User: The target is a helix-turn-helix transcriptional regulator from Micrococcaceae, and the binder is a nanobody.

Target sequence: MRLKNRDLLRAMVIVQEDVDTARKTGRPIPASKTPQRALADRAGVTGGFINHLTSGRRKSCEPRTAERISEALQIPLDVLFDSDETHGRSKKVSPKK

Starting design: QVQLVEYGGGSVQAGGYLRLSCVASGSIGSINSAGWYRQAPGKERELVASIYNNGVIFYADSVKGRFTISRDNAKNTVYLQMNSLKPEDTAVYYCAANFRGNRSTWYWGQGTQVTVSS

This is the structural model for those sequences.
């Protein structure tokens, strides 16, 4: 599955910019952000893999990895990752019945 | 059966404000995480704001300082206060939530249209 919103991923995961800003300003890293190692452990990948996704060096991952990342971050899968357009979830209709 | 319903959409001039509500109903229990998403014509759905069970809040940069997400657990309701609206905020706004009984399952509302005229 292709990462379609790298900026959103970076907003939810601690990146080097956050660490540098916290040191410079004395302000804490936002509580909404997840450490890269914690996300990597939840997703069953290395910290380097998560770093490559947040940096843009990697643009895709296996469907199961995408599911685990999305669950760990509590973001719907189809918001963060590109599903196949033939199975797209671009809209949800209300339950019928 | 779980149902999410959005209220409060409409048309407004730039600089105006709207308040969206998302009401969860059914035998569902408590909201775990919830968020507001929007989709403009020809664009992908994007996260606008989310609120987590622990009270942590996220805002997209495009809405920071203008929009406020909140929740009322007693009513199983999530709100989005939208101030200083701009034409680029024009979209269908969707509520999405998961629930404490099954955090792997996301429910979506049908969406409510927000239109901001210059």
């Amino acid at each position: 599955m292709r990462l379609k919103n790298r900026d959103l991923l970076r907003a939810m995961v601690i990146v080097q910019e956050d660490v540098d800003t916290a040191r410079k300003t004395g302000r804490p890293i936002p509580a909404s952000k997840t450490p890269q190692r914690a996300l990597a452990d939840r997703a069953g990948v290395t910290g380097g893999f998560i770093n490559h996704l947040t940096s843009g060096r990697r643009k895709s991952c296996e469907p199961r990895t995408a599911e685990r990342i999305s669950e760990a971050l509590q973001i719907p899968l189809d918001v963060l990752f590109d599903s196949d357009e033939t199975h797209g979830r671009s809209k949800k209709v209300s339950p019928k019945k | 059966q779980v149902q999410l319903v959005e209220y409060g959409g409409g048309s407004v001039q730039a600089g105006g404000y709207l308040r969206l509500s998302c009401v969860a109903s059914g035998s569902i229990g408590s909201i775990n995480s919830a968020g507001w998403y929007r989709q403009a014509p020809g664009k992908e759905r994007e996260l606008v704001a989310s609120i987590y069970n622990n009270g942590v809040i996220f805002y997209a940069d495009s809405v920071k300082g203008r929009f406020t997400i909140s929740r009322d657990n007693a009513k199983n309701t999530v709100y989005l206060q939208m101030n200083s609206l701009k034409p680029e905020d024009t979209a269908v706004y969707y509520c999405a939530a998961n629930f404490r009984g099954n955090r792997s399952t996301w429910y979506w509302g049908q969406g409510t249209q927000v239109t901001v005229s210059s």

How does this design sit on the target?

Expert: Every structure here, like every gain, loss or tie, is computed rather than measured. Numbering runs sequentially along each chain, not by an antibody scheme.

In the binder's CDR2, F58 rests against the target's helical L8, A11 and M12, Y52 against target M12 and Q74, and V56 against target S32. Framework L47 also meets target L8. The target's loop residue Q74 hydrogen-bonds with N32 in CDR1 and N98 in CDR3. Binder W106 covers target Q74, I75 and P76, while framework Y37 and W108 cover target P76 and V79. Binder E44 lies near the like-charged target D82.

User: Binder S33, in CDR1, grazes target Q74. For binding, is S33H an upgrade or a downgrade?

Expert: A predicted downgrade. The variant has no reliable placement on the target, so its contacts are unknown. Histidine may need more room than serine leaves.

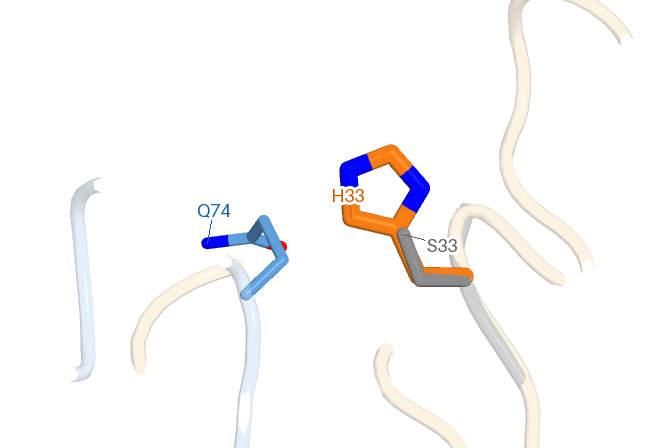
S33H is overlaid on the baseline pose near target Q74, with the old side chain gray, the new one orange and target residues blue. In every panel, a dashed line is a polar contact in that particular model; the text follows the consensus of the predictions, so the two can differ.

User: Binder F58 lies against target L8, A11 and M12. Evaluate F58L against the baseline.

Expert: It probably underperforms the baseline. No convincing pose emerges, but leucine plausibly covers this nonpolar helix face less fully than a broad ring.

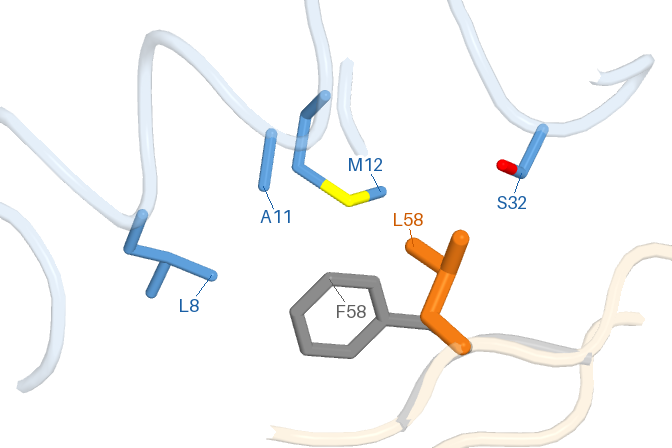
F58L is overlaid on the baseline pose beside target L8, A11, M12 and S32.

User: Binder S33 brushes target Q74, and S104 in CDR3 brushes target E71. Say what S33D+S104M does to the interaction.

Expert: It is predicted to loosen it. There is no dependable pose to inspect, and this step cannot separate the two mutations.

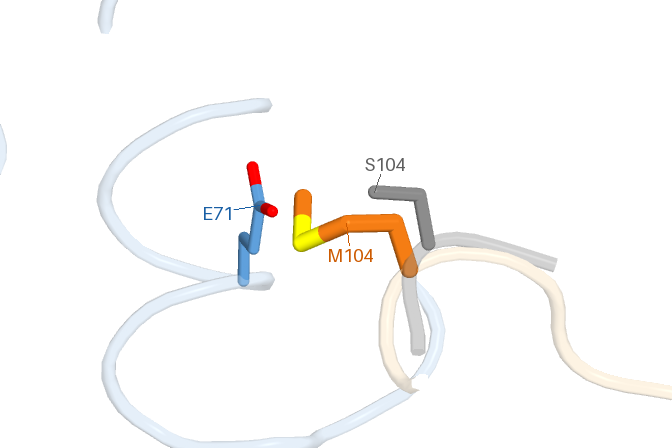
S104M is overlaid on the baseline pose near target E71.

User: Binder I57, in CDR2, skims target S32, as binder S33 does target Q74. What would you anticipate from S33Y+I57V?

Expert: A decline in predicted binding, with the placement uncertain. Tyrosine could crowd position 33, though the valine may contribute.

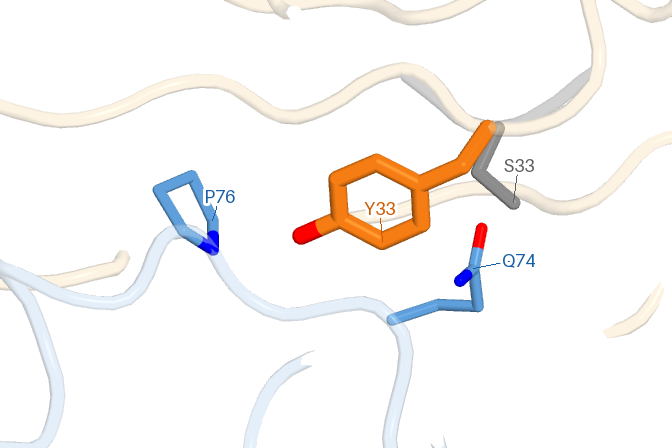
S33Y is overlaid on the baseline pose near target Q74 and P76.

User: Binder Y52 leans on target M12 and Q74, which binder S33 only just reaches. What would you expect S33L+Y52F to do to binding strength?

Expert: I would expect it to weaken binding. Without a trustworthy pose, added bulk at 33 cannot be distinguished from losing the hydroxyl at 52.

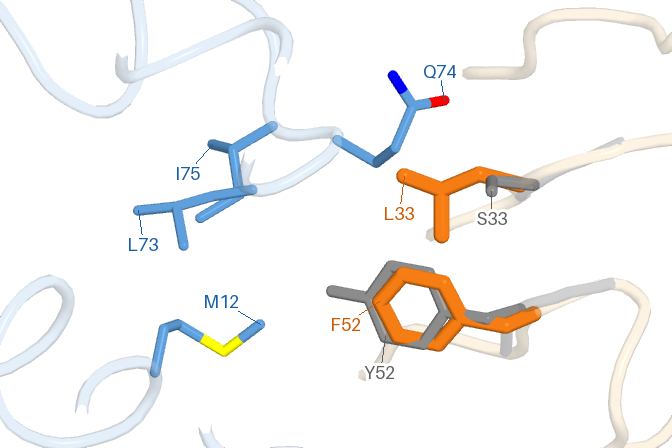
S33L+Y52F is overlaid on the baseline pose beside target M12, L73, Q74 and I75.

User: True or false: S33D alone, replacing that light touch on target Q74, makes the nanobody a weaker binder.

Expert: True, it is predicted to become weaker, again with no settled pose. Every replacement tried at 33 is larger than serine, and all those variants fare worse despite differing chemistry, which suggests limited space.

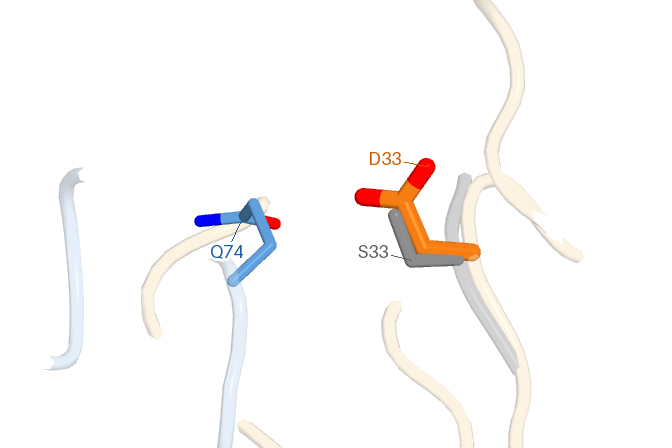
S33D is overlaid on the baseline pose near target Q74.

User: Binder S104 has only glancing contact with target E71. Is S104T an upgrade or a downgrade?

Expert: Neither; the prediction is a sideways move, so the baseline stays. The pose shifts and T104 settles against target E71, but that closer contact brings no evident benefit.

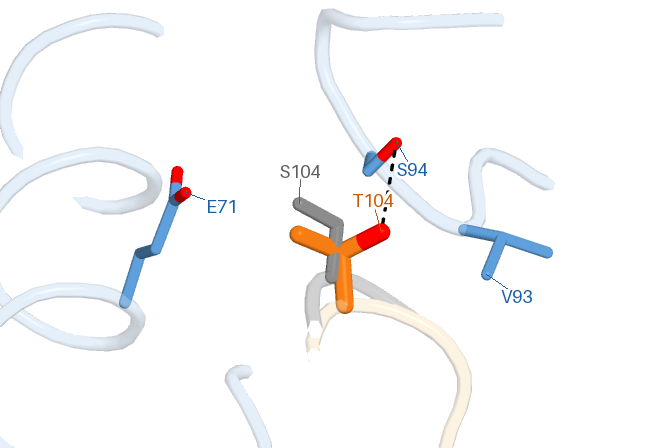
S104T is shown with target E71, V93 and S94.

User: Binder I57 hardly reaches target S32. How does I57L compare with the baseline?

Expert: It probably matches the baseline and is not kept. L57 makes no lasting target contact, suggesting that this side chain contributes little.

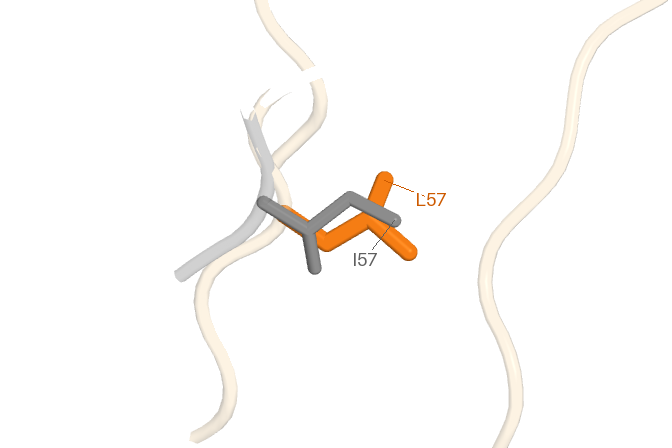
I57L is shown with no target residue close enough to draw.

User: Back at binder F58, on target L8, A11 and M12, say what F58V does to the interaction.

Expert: It loosens the modelled interaction and leaves no credible pose. As with leucine, hydrophobicity alone seems insufficient; the patch probably favors the ring's reach and flat surface.

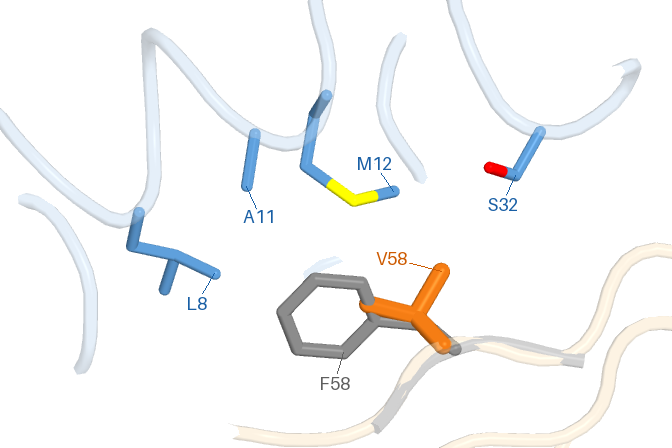
F58V is overlaid on the baseline pose beside target L8, A11, M12 and S32.

User: In CDR3, S104 grazes target E71, and W106 covers target Q74, I75 and P76. What would you anticipate from S104N+W106Q?

Expert: Essentially no change in predicted binding, so the starting design remains the baseline. N104 has no stable contact, and Q106 skims target P76, D78 and V79. The binder shifts: its N32 and N98 lose their hydrogen bonds to target Q74, and its Y37 leaves target V79. Binder R103 gains a hydrogen bond to Q74, so the rearrangement may offset the missing tryptophan.

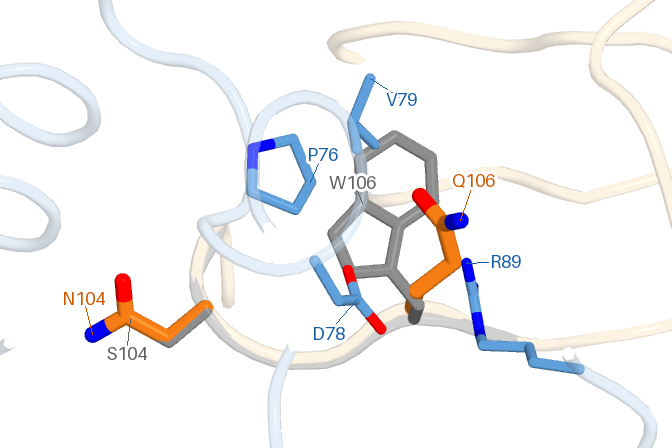
S104N+W106Q is shown with target P76, D78, V79 and R89, the old binder overlaid on the new pose.

User: Binder Y52 contacts target M12 and Q74, and binder N98 hydrogen-bonds to Q74. True or false: Y52K+N98T makes a weaker binder.

Expert: False, it is predicted to bind far more strongly and becomes the baseline. K52 lies along target Q74, while T98 makes no persistent contact. In the shifted pose, binder N32 loses its hydrogen bond to Q74, but binder N53 gains hydrogen bonding to it, partly through backbone. Binder F58 also reaches target S32. The new arrangement around Q74 may explain the gain, though neither mutation can be credited alone.

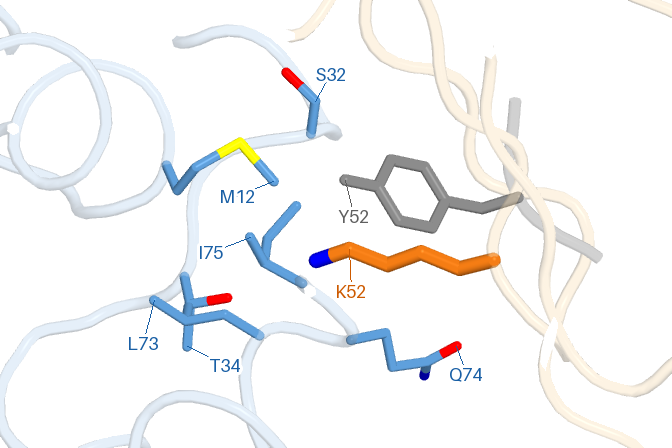
Y52K is shown with target M12, S32, T34, L73, Q74 and I75.

User: Binder K52 now rests on target Q74, and T105 in CDR3 has no regular target contact. Is K52F+T105I an upgrade or a downgrade?

Expert: A large predicted downgrade, so neither is kept. With no reliable pose, contacts cannot explain it. Isoleucine might disturb CDR3, or phenylalanine might fit poorly in this particular background.

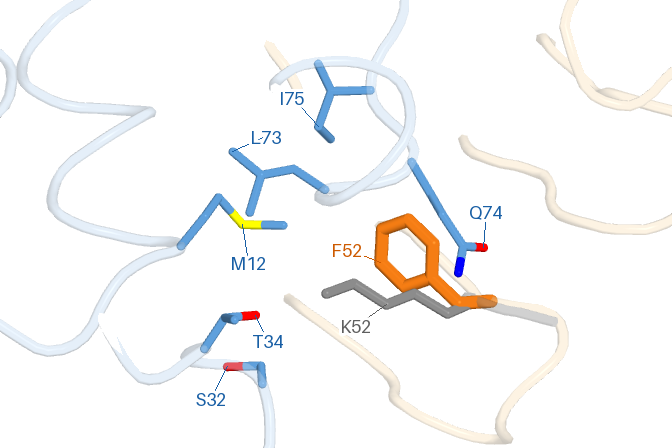
K52F is overlaid on the baseline pose near target M12, S32 and Q74.

User: Binder N32 now lacks a steady partner, K52 meets target Q74, and binder I57 and S104 brush target S32 and E71, respectively. Evaluate N32R+K52F+I57A+S104T against the baseline.

Expert: It probably outperforms the baseline, and all four mutations carry forward. F52 nestles against target M12, S32 and Q74. Binder R32, A57 and T104 lightly touch target Q74, S32 and E71, respectively. Elsewhere, binder V56 gains contact with target A31, and binder R103 forms a salt bridge with target E71.

The ring plausibly suits the nonpolar methionine, but no mutation is isolated. K52F appears in both a large loss and this gain, so its accompanying mutations matter.

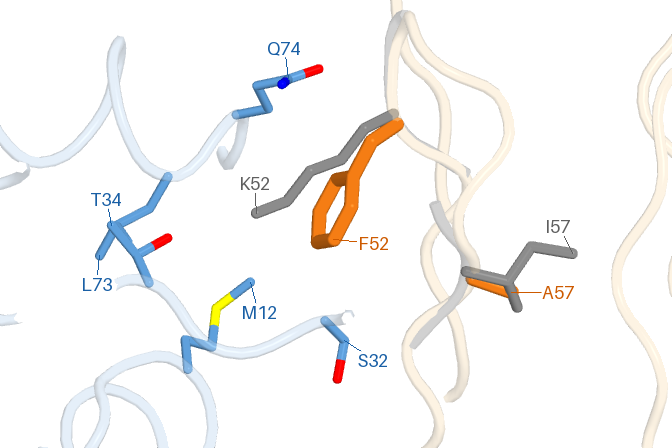
K52F+I57A is shown with target M12, S32, T34, L73 and Q74.

User: Binder T104 grazes target E71, and binder W106 spans target Q74, I75 and P76. How does T104E+W106L compare with the baseline?

Expert: It probably underperforms by a wide margin, and no clear pose emerges. Glutamate could repel target E71, and leucine could cover the loop poorly. Replacing W106 is tolerated in S104N+W106Q, so the missing tryptophan is not necessarily the cause.

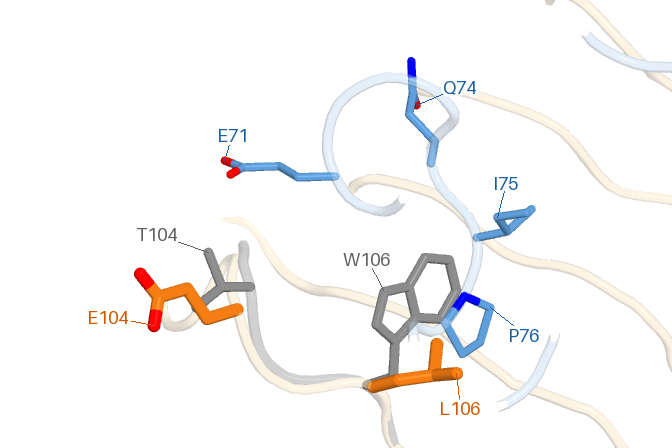
T104E+W106L is overlaid on the baseline pose beside target E71, Q74, I75 and P76.

User: Binder F58 covers target L8, A11, M12 and S32, and binder R103 pairs with target E71. Say what F58A+R103N does to the interaction.

Expert: It is predicted to loosen it greatly. A58 only skims target M12 and S32, and N103 holds no steady contact. Losing the ring is a likely contributor, given F58L and F58V, although the salt bridge disappears in the same step.

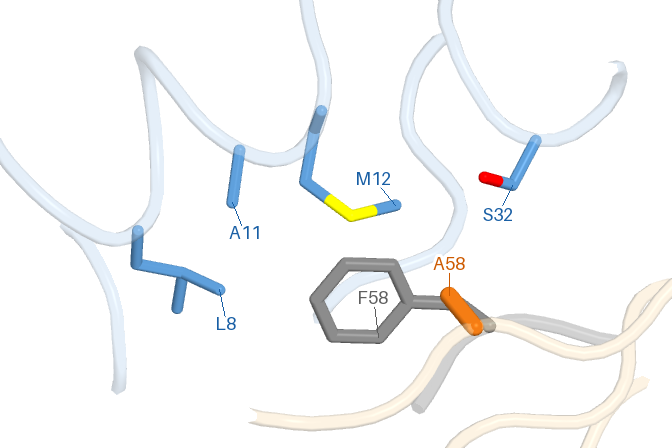
F58A is shown with target L8, A11, M12 and S32.

User: What would you anticipate from R103H alone, at the binder arginine that bridges to target E71?

Expert: An improvement in predicted binding, making this the baseline. H103 has no consistent target contact, so the contacts do not explain the gain. The salt bridge appears dispensable, which points further toward F58A as the trouble in the previous step.

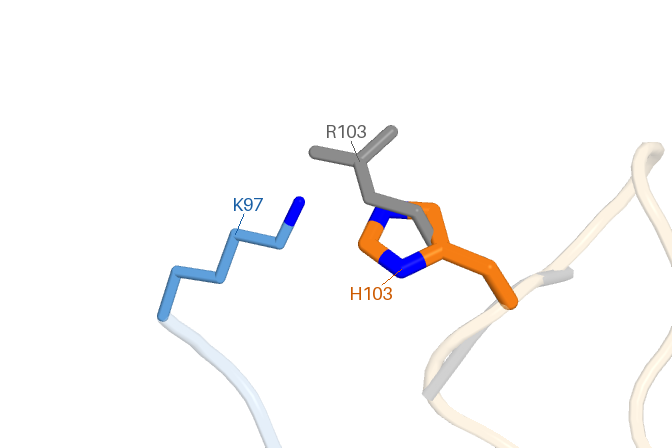
R103H is shown with target K97, the old binder overlaid on the new pose.

User: In CDR2, S50 brushes target I75, F52 meets target M12, S32 and Q74, and N53 both hydrogen-bonds to and rests against Q74. Binder H103 has no stable partner. What would you expect S50V+F52L+N53S+H103Q to do to binding strength?

Expert: I would expect it to weaken binding sharply, so the baseline stands. No dependable pose is available. Leucine may lose the ring's packing, and serine may be too short to engage target Q74 as asparagine does, but the four effects cannot be separated.

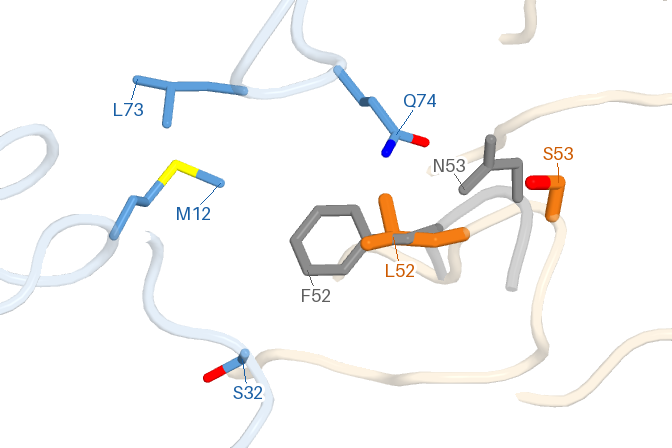
F52L+N53S is overlaid on the baseline pose beside target M12, S32, L73 and Q74.

User: Which design is best overall?

Expert: The one carrying N32R+Y52F+I57A+N98T+R103H+S104T relative to the start. It is predicted to bind far better than the starting design, with a confidently modelled interface.

Its sequence is: QVQLVEYGGGSVQAGGYLRLSCVASGSIGSIRSAGWYRQAPGKERELVASIFNNGVAFYADSVKGRFTISRDNAKNTVYLQMNSLKPEDTAVYYCAATFRGNHTTWYWGQGTQVTVSS

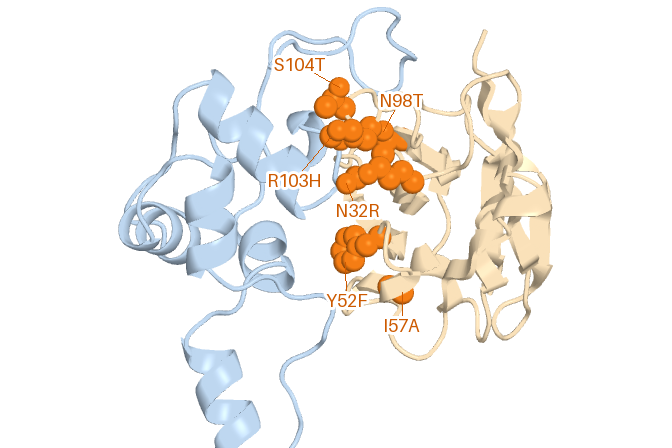
The whole final complex shows the target in pale blue and the binder in pale orange, with side chains that differ from the start as orange spheres.

User: What does this target want from a binder?

Expert: The predictions favor broad nonpolar packing around a hydrogen-bonded target Q74. Binder F58 has the clearest support: its ring covers target L8, A11, M12 and S32, and every variant with a smaller side chain there fares worse. Binder F52 extends that surface toward Q74, though its value may depend on the surrounding sequence. Binder L47 and V56 add contacts at the edges.

At target Q74, the favored design uses a small polar S33 and the amide-bearing N53 for hydrogen bonding. The binder's aromatic Y37, W106 and W108 gather around target P76, although Y37 and W108 are never varied and W106 can be lost in a rearranged pose.

The predictions argue against enlarging binder position 33 or shrinking 58. With less certainty, because the mutations come together, they also discourage trimming 52 and 53 at once, or pairing an acidic 104 near target E71 with leucine at 106. Binder position 57 appears tolerant, and 103 needs no salt bridge: histidine is favored over arginine there even without a steady target contact.